# Reshaping a Nanobody Interface on a Ferritin-like Protein

The target is a ferritin-like protein from Lactobacillus iners, possibly one domain of it. Proteins of this family are built around a bundle of helices.

Target sequence: MKYPKTKEILNEAVADLIKLHLVVHQHHWYMRGERFLKLHPYLDEVMDELSEQLDLAAERIVILDGNPCSSLKEVLEKSKIKESEGDYNLTINERFSIIVDDLRQLRDLYQKGIRISAEEGDDSTNDMLILFNTSVEKRIWMMSAELDQAPKNDD

The site centers on one helical stretch of the target, where E94, S97, I98, D101, R104 and Q105 line up. Acidic residues are prominent, with basic R104 among them. Loop residues K80, K82, S84 and L90 flank the stretch on one side, and L147, Q149 and K152 on the other.

The binder is a nanobody, numbered sequentially along the chain shown.

Starting binder: QVQLVETGGGLVQAGGSLRLSCAASGSIDDILLMGWFRQAPGKEREFVATISSRDGYPYYADSVKGRFTISRDNGKNMVYLQMHSLKPEDTAIYYCAALDNHDFRDVNAVTYWGQGTQVTVSS

Backbone model:
Amino acid sequence: MKYPKTKEILNEAVADLIKLHLVVHQHHWYMRGERFLKLHPYLDEVMDELSEQLDLAAERIVILDGNPCSSLKEVLEKSKIKESEGDYNLTINERFSIIVDDLRQLRDLYQKGIRISAEEGDDSTNDMLILFNTSVEKRIWMMSAELDQAPKNDD
Amino acid sequence: QVQLVETGGGLVQAGGSLRLSCAASGSIDDILLMGWFRQAPGKEREFVATISSRDGYPYYADSVKGRFTISRDNGKNMVYLQMHSLKPEDTAIYYCAALDNHDFRDVNAVTYWGQGTQVTVSS
């Protein structure tokens, strides 16, 4: 086994991506308020990015002769993303702040994976995770700006 | 384990101000929100304000918006609640709270509690 730590990090990412996709979908469903017509469809873009990253991460595991996380039991065991039941009382700003916090958690995992894949010499996974990190940092910036907040990606 | 220690409670006249402080110690890496709940006599404990440990985004109960400000000092693991324009209905025991989740309105979702500090607003 040439890349065991890289495959483990990719599986953590697969679990987080599956869970976060549902979390964002729930906010998309329960959202109400001013700006709904603009921001409801915006969350479709976020979900599309998460779905694309999920497929690429899972397929990379298969390409490396691995077994991607693919059941709800595995997702719940591996993902550190916290979920809750739907709540109509959250404002749109509160929903965006929660999603940004979760995206920062995903970003931290991607940065850990960039270090691990470099250490194991998996240049292809390293390159992929760098692109994922670039994408998630841009999303954090855009959603933070909607909240009148700095992106805080250089803290 | 996380320990939370509140300070700053007391007696104040209506319209007055108080500042509550909470110091957190222990294993705080998994804490997403810190803040304050309160329990008035004869009532259930209720959400007041929380703040994100990662980016400082604040969440407020409707009853305190515009009057209370939550802030943090991550270097000292401190959270502050600045209370202005206090009303007799703000009289309560104020509890520092830490959550490993985003269910900030749900008292049952709080992961760690402080011992509480009394705030009394006289008319």

Its CDR2 supplies S52, R54, D55, Y57 and Y59, which face target residues from E94 to K152. Its CDR3 supplies D100 to R105, reaching K82, S84, L90, E94, I98 and D101. Every structure and every verdict below comes from computation, not from a binding experiment.

Each variant is built on the template, meaning the best design so far. Try to guess each outcome from the chemistry before reading on.

## L32R

Position 32 sits in CDR1. The binder's L32 makes only slight contact with target K82 and D101, and the edit swaps this greasy side chain for a long, positively charged one.

The predicted effect of L32R on binding is listed as favorable, and R32 joins the template. The arginine forms a salt bridge with target D101 and hydrogen bonds to Q105 and the backbone of K80. A positive charge facing an acidic residue is the likely reason.

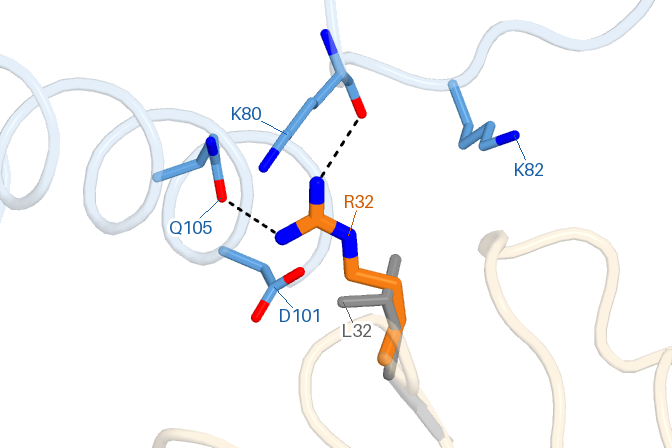
L32R, with the old side chain in gray, the new one in orange and target residues K80, K82, D101 and Q105 in blue. Throughout, dashed lines are the polar contacts of just the one model drawn; a bond that most other predictions lack is treated as absent in the text.

## Y57V

Y57, in CDR2, lies against target S97 and L147. Valine keeps some greasy character but loses the aromatic ring and much of the size.

The Y57V variant shows much poorer predicted binding, so Y57 stays. The model finds no dependable placement for this variant, leaving no new contacts to read. In this template, valine is probably too small to replace the tyrosine's surface.

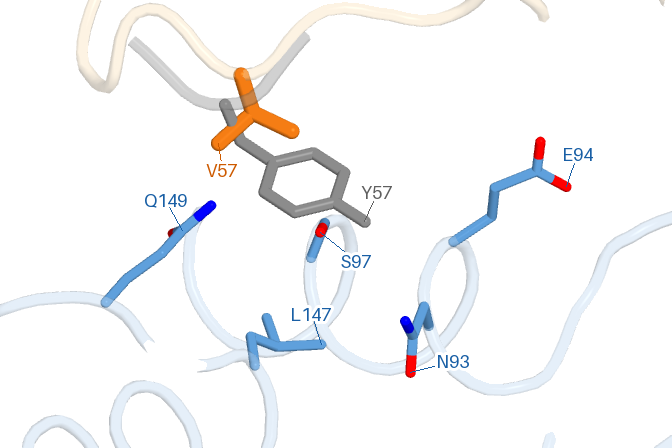
Y57V beside target residues N93, E94, S97, L147 and Q149.

## D103L

D103 is in CDR3, where its side chain hydrogen bonds to target S84. Leucine is similar in size but cannot make that bond.

Taken on its own, D103L appears to be binding-neutral in the predictions, and the template keeps D103. L103 still rests against S84. The lost hydrogen bond was probably worth little overall.

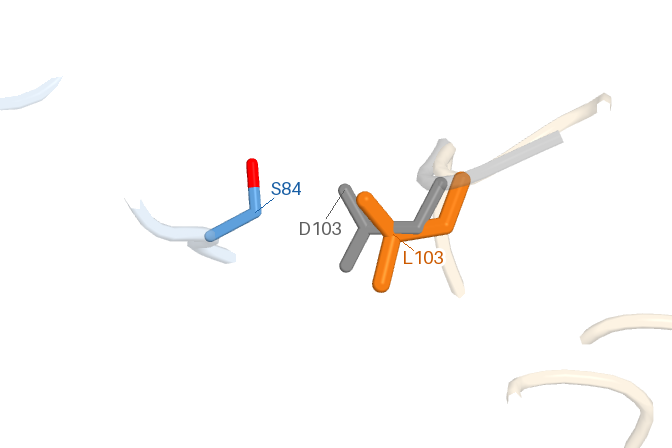
D103L beside target residue S84.

## Y57S

Here the same Y57, touching target S97 and L147, becomes serine, which is small and polar.

With Y57S installed, the binder is expected to prove a far inferior one, and the template is unchanged. No trustworthy pose emerges. Serine offers even less surface than valine, which is probably why it also fails to fill in for tyrosine here.

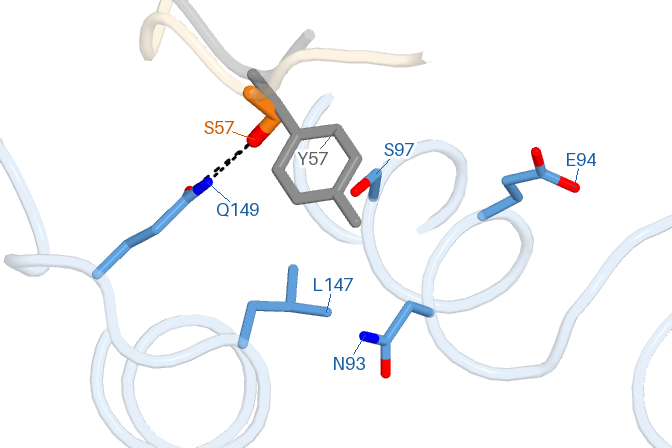
Y57S beside target residues N93, E94, S97, L147 and Q149.

## F104D

F104, in CDR3, sets its aromatic ring against target L90 and E94. The edit replaces it with a short, negatively charged side chain.

F104D is flagged as probably much looser than the template, again by prediction, and F104 is retained. The modelled complex is too uncertain to give new contacts. Aspartate brings no greasy surface for L90 and puts a negative charge near E94, a likely double penalty.

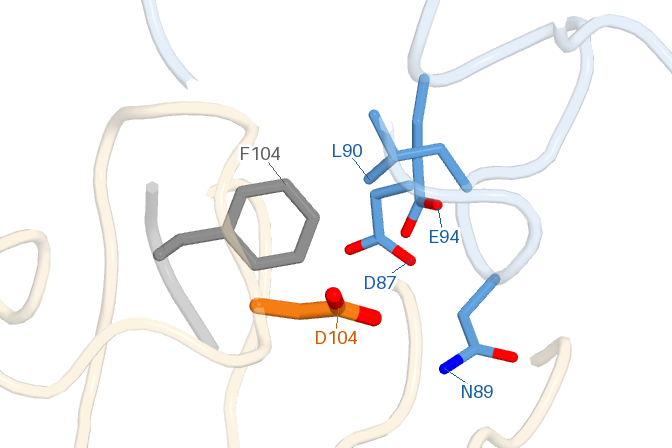
F104D beside target residues D87, N89, L90 and E94.

## R32N/R54W

Two arginines change together. R32 bridges to target D101 and hydrogen bonds to Q105 and the K80 backbone. R54, in CDR2, lies along target R104 and Q105 and forms a salt bridge with D108. Asparagine is short and neutral; tryptophan is large, aromatic and uncharged.

The predicted effect of R32N/R54W on binding is listed as strongly unfavorable, so both arginines stay. The variant has no reliable pose. Losing two positive charges from an acidic area is a plausible cause, but the pair doesn't show which loss matters more.

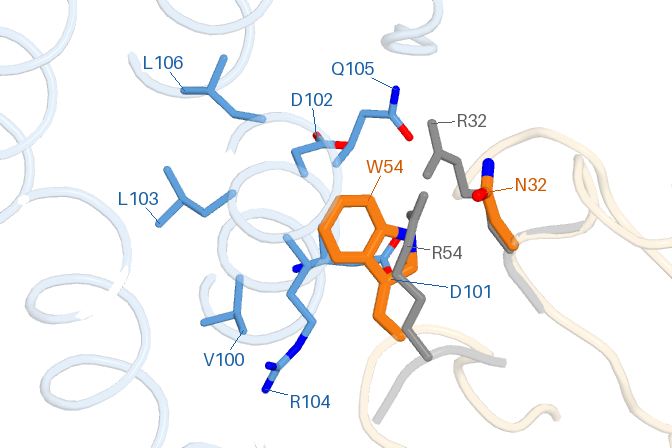
R32N/R54W laid onto the earlier design's pose, beside target residues V100, D101, D102, L103, R104, Q105 and L106.

## R105I

R105, near the end of CDR3, forms a salt bridge with target E94. Isoleucine is greasy and has no charge.

The R105I variant shows much poorer predicted binding, and R105 remains. Its placement on the target is not resolved with any confidence. Isoleucine cannot pair with the acidic E94, which probably accounts for much of the drop.

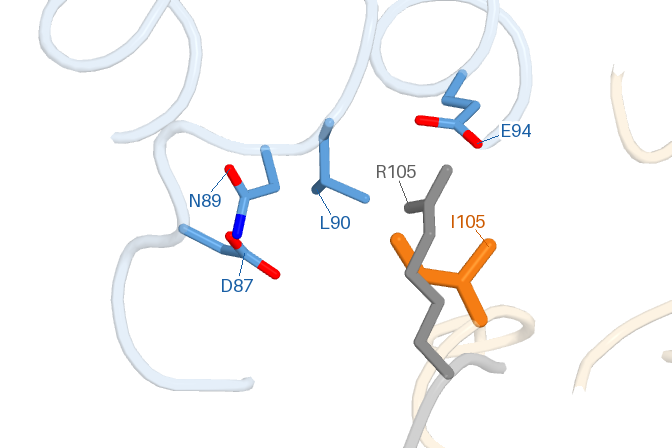
R105I beside target residues D87, N89, L90 and E94.

## D55Q

D55, in CDR2, has a salt bridge with target R104, and its backbone hydrogen bonds to K152. Glutamine is longer and polar, but neutral.

Taken on its own, D55Q appears to be binding-neutral in the predictions, and D55 stays. Q55 hydrogen bonds to target R104, S144 and Q149, while its backbone bonds to Q149 and K152. These polar contacts probably make up for the missing charge.

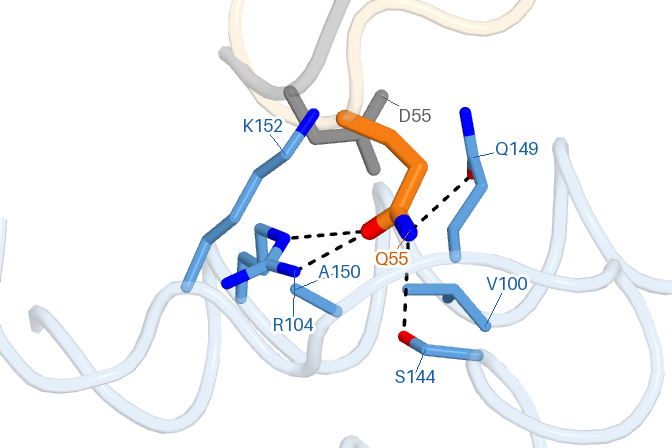
D55Q beside target residues V100, R104, S144, Q149, A150 and K152.

## R32K/L99S

R32, with its links to target D101, Q105 and the K80 backbone, becomes lysine, which keeps the positive charge. In the same variant L99, a CDR3 residue with no steady target contact, becomes the smaller, polar serine.

With R32K/L99S installed, the binder is expected to prove a far inferior one, and neither edit is kept. The pose is too unsure to supply contacts. Lysine has fewer hydrogen-bonding groups than arginine, but L99S may be equally to blame, and the pair cannot separate them.

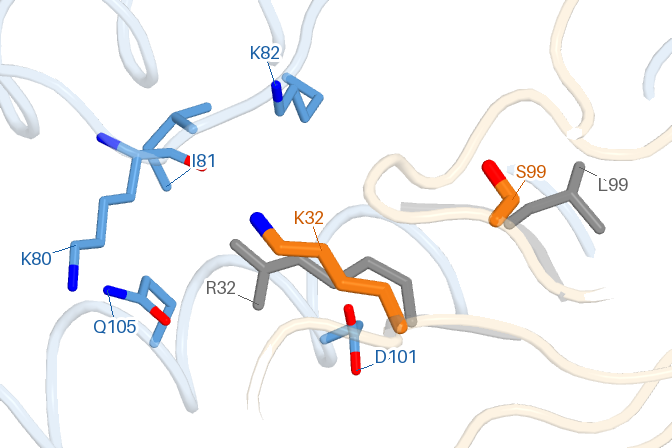
R32K/L99S laid onto the earlier design's pose, beside target residues K80, I81, K82, D101 and Q105.

## D55L/R105L

Both residues form salt bridges with the target, D55 with R104 and R105 with E94, and D55 also bonds through its backbone to K152. Both become leucine, greasy and uncharged.

D55L/R105L is flagged as probably far looser than the template, by prediction, and both charged residues stay. No firm pose is available. The variant gives up two charge pairings at once, a likely cause, though the share of each is unknown.

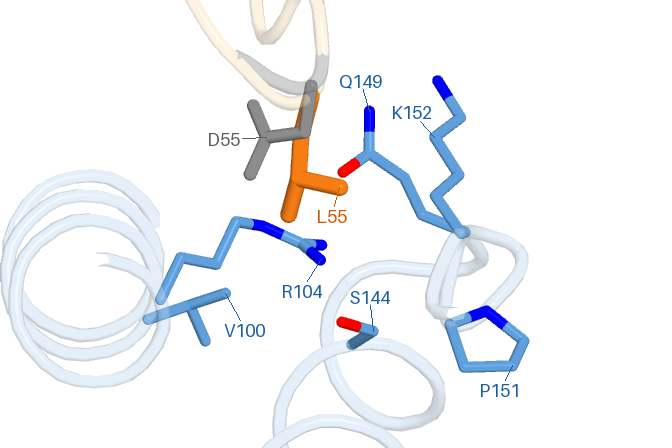
D55L/R105L, showing position 55 laid onto the earlier design's pose, beside target residues V100, R104, S144, Q149, P151 and K152.

## S52F/D106N

S52, in CDR2, only grazes target D101. The edit to phenylalanine adds a large aromatic ring. D106, in CDR3, has no steady target contact, and its change to asparagine removes a negative charge.

The predicted effect of S52F/D106N on binding is listed as favorable, and both edits enter the template. F52 now covers target S97, I98 and D101, while N106 still touches nothing steadily. Elsewhere, R32 gains a hydrogen bond to the D101 backbone, Y59 reaches N93, and Y57 lets go of S97. The ring's added surface is the likelier source of the gain, but the pair alone doesn't prove it.

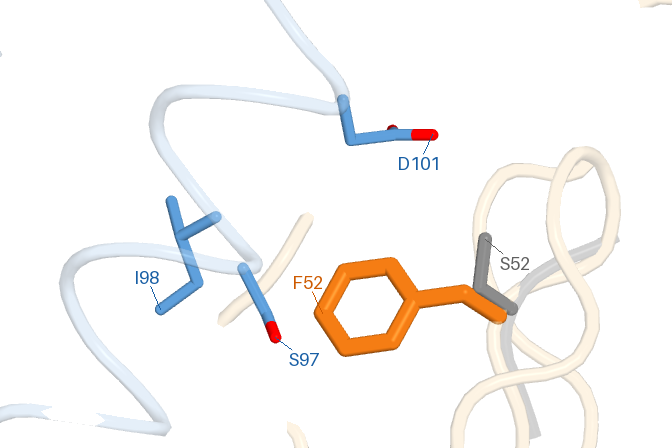
S52F beside target residues S97, I98 and D101.

## F52P

F52, lying on target S97, I98 and D101, becomes proline, which is smaller and has no aromatic ring.

The F52P variant shows much poorer predicted binding, and F52 stays. P52 only brushes S97 and D101. Nearby, D55 trades its salt bridge with R104 for one with K152, and Y57 gains contact with N93. These gains evidently don't compensate for the lost aromatic surface.

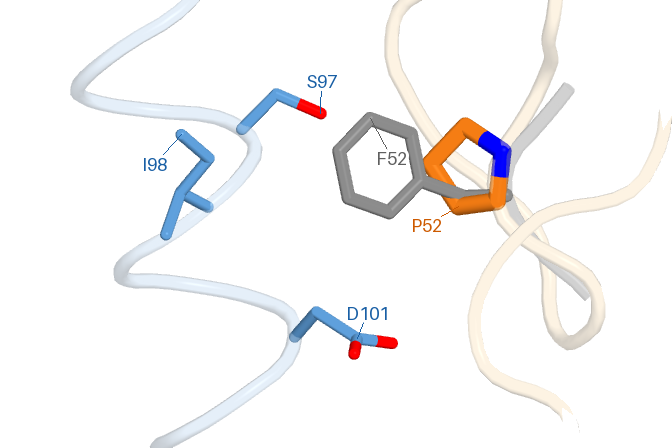
F52P beside target residues S97, I98 and D101.

## D55N/Y59T

D55 again holds target R104 by a salt bridge and K152 through its backbone. Y59, also in CDR2, covers target N93, E94 and S97 and hydrogen bonds to S97 and the N93 backbone. The edits give a neutral asparagine and a small threonine.

Taken together, D55N/Y59T appear to be binding-neutral in the predictions, and the template is unchanged. N55 hydrogen bonds to the S97 backbone, and its own backbone bonds to Q149 and K152. T59 keeps only E94, while Y57 picks up N93 and S97. New polar contacts may offset the losses, though one edit could also be masking the other.

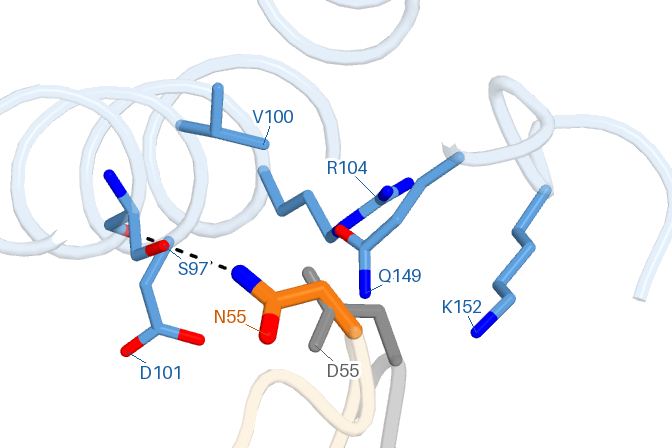
D55N beside target residues S97, V100, D101, R104, Q149 and K152.

## R32Q

In the current template, R32 forms salt bridges with target D101 and D102 and hydrogen bonds to Q105 and the D101 backbone. Glutamine is polar but neutral.

With R32Q installed, the binder is expected to prove a far inferior one, and R32 stays. Q32 has only faint contact with K82, D101 and Q105. This single edit suggests that polarity without positive charge is not enough beside these two acids.

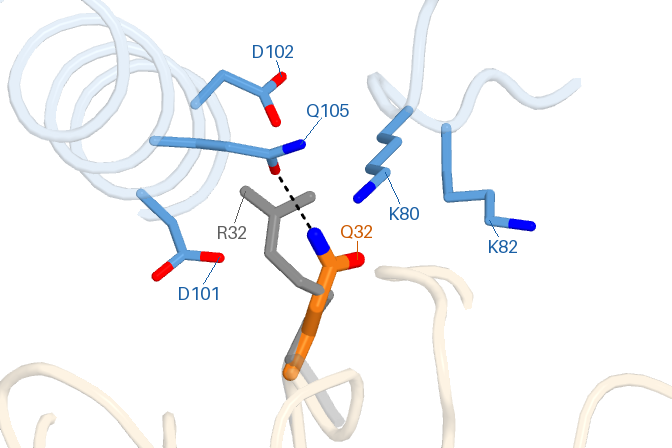
R32Q beside target residues K80, K82, D101, D102 and Q105.

## F52T

F52, with its hold on target S97, I98 and D101, becomes threonine, small and partly polar.

F52T is flagged as probably far looser than the template, by prediction, and F52 stays. T52 has no steady target contact, and R32 loses its salt bridge with D102. As with proline, the likely problem is the missing aromatic bulk.

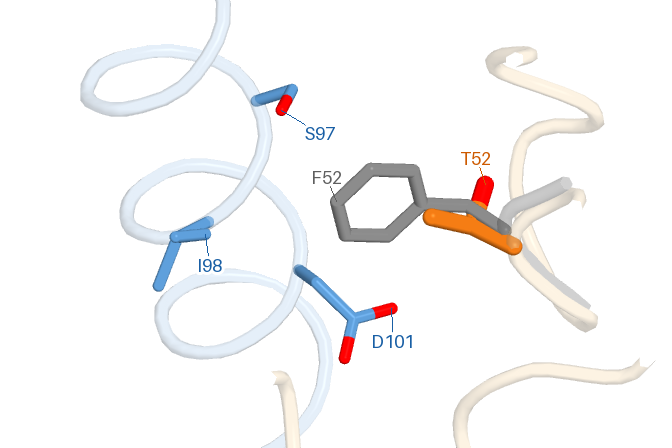
F52T beside target residues S97, I98 and D101.

## D55P/Y57M

D55 holds target R104 and, through its backbone, K152. Y57 now touches only target Q149. Proline is uncharged and rigid; methionine is greasy and flexible.

The predicted effect of D55P/Y57M on binding is listed as unfavorable, and neither edit is kept. P55 has only marginal contact with R104 and K152, whereas M57 still rests on Q149. The lost charge at position 55 is a reasonable suspect, but the pair leaves the question open.

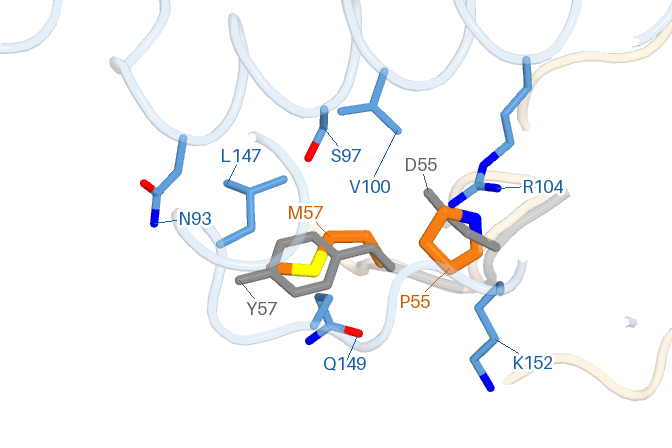
D55P/Y57M beside target residues N93, S97, V100, R104, L147, Q149 and K152.

## D103H

D103 lies against target S84, with its negative charge uncomfortably near target D87. Histidine is larger and removes that charge.

The D103H variant shows poorer predicted binding, and D103 stays. H103 still touches S84, and F104 gains I98, but R32 loses its bond to the D101 backbone and Y59 lets go of N93. These mixed changes don't clearly explain the result.

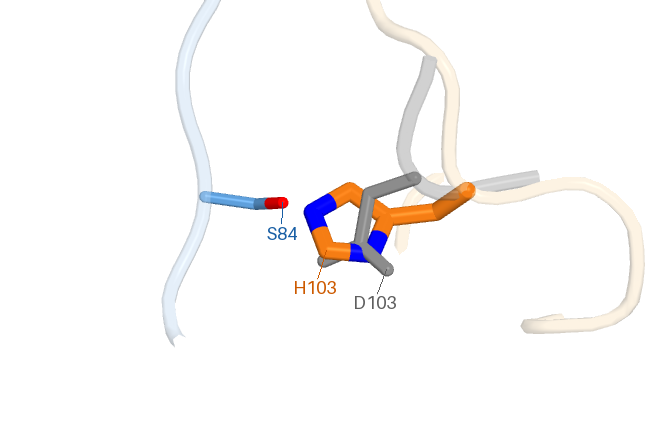
D103H beside target residue S84.

## Y57V, on the current template

The edit from tyrosine to valine returns, now with F52 and N106 present. Y57 touches only target Q149 here.

Taken on its own, Y57V appears to favor binding in the predictions, and V57 joins the template. V57 keeps the contact with Q149, while R54 loses its contact with Q105. With F52 already covering S97, a large side chain at position 57 may be less necessary; the contacts don't show why valine is actually better.

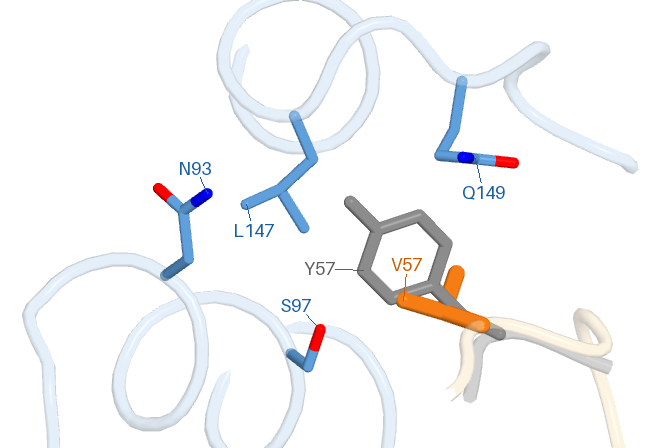
Y57V beside target residues N93, S97, L147 and Q149.

## The resulting design

The best design overall carries L32R, S52F, D106N and Y57V, and it is predicted to bind far better than the starting nanobody.

Final binder: QVQLVETGGGLVQAGGSLRLSCAASGSIDDIRLMGWFRQAPGKEREFVATIFSRDGVPYYADSVKGRFTISRDNGKNMVYLQMHSLKPEDTAIYYCAALDNHDFRNVNAVTYWGQGTQVTVSS

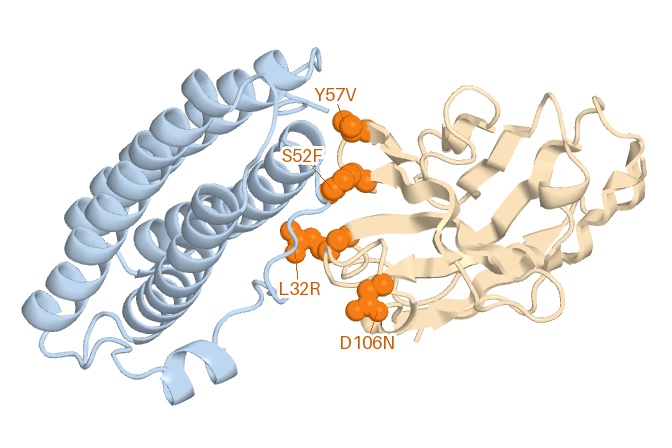
The whole final complex, with the target in pale blue, the binder in pale orange and the changed side chains as orange spheres.

## What this target wants from a binder

The predictions favor positive charge against the target's acidic helix. Position 32 wants arginine, facing D101 and D102: neutral glutamine fares far worse alone, and asparagine and lysine do so in pairs that blur their own effect. R105, opposite E94, should also keep its charge, since isoleucine alone is strongly disfavored. R54 sits near D108 and is worth keeping, though its only test came alongside a change at R32.

They also favor aromatic surface at two places. Position 52 wants phenylalanine over S97, I98 and D101; proline and threonine each fare far worse. Position 104 wants its phenylalanine against L90 and E94, and an acid there is a poor choice.

Other positions are more forgiving. Position 55 accepts aspartate or glutamine, and perhaps asparagine; leucine and proline look risky, but were tried only in pairs. Position 103 tolerates leucine but not histidine, for reasons the contacts leave unclear. Y59 may be replaceable by threonine, seen only together with D55N. D100, N101 and H102 make contacts in the final model but were never varied, so their importance is untested.

Position 57 carries the broadest lesson. Valine is strongly disfavored there before S52F/D106N and favored after. An edit's predicted value depends on its neighbors, so a rejected edit can merit another try once the surrounding interface has changed.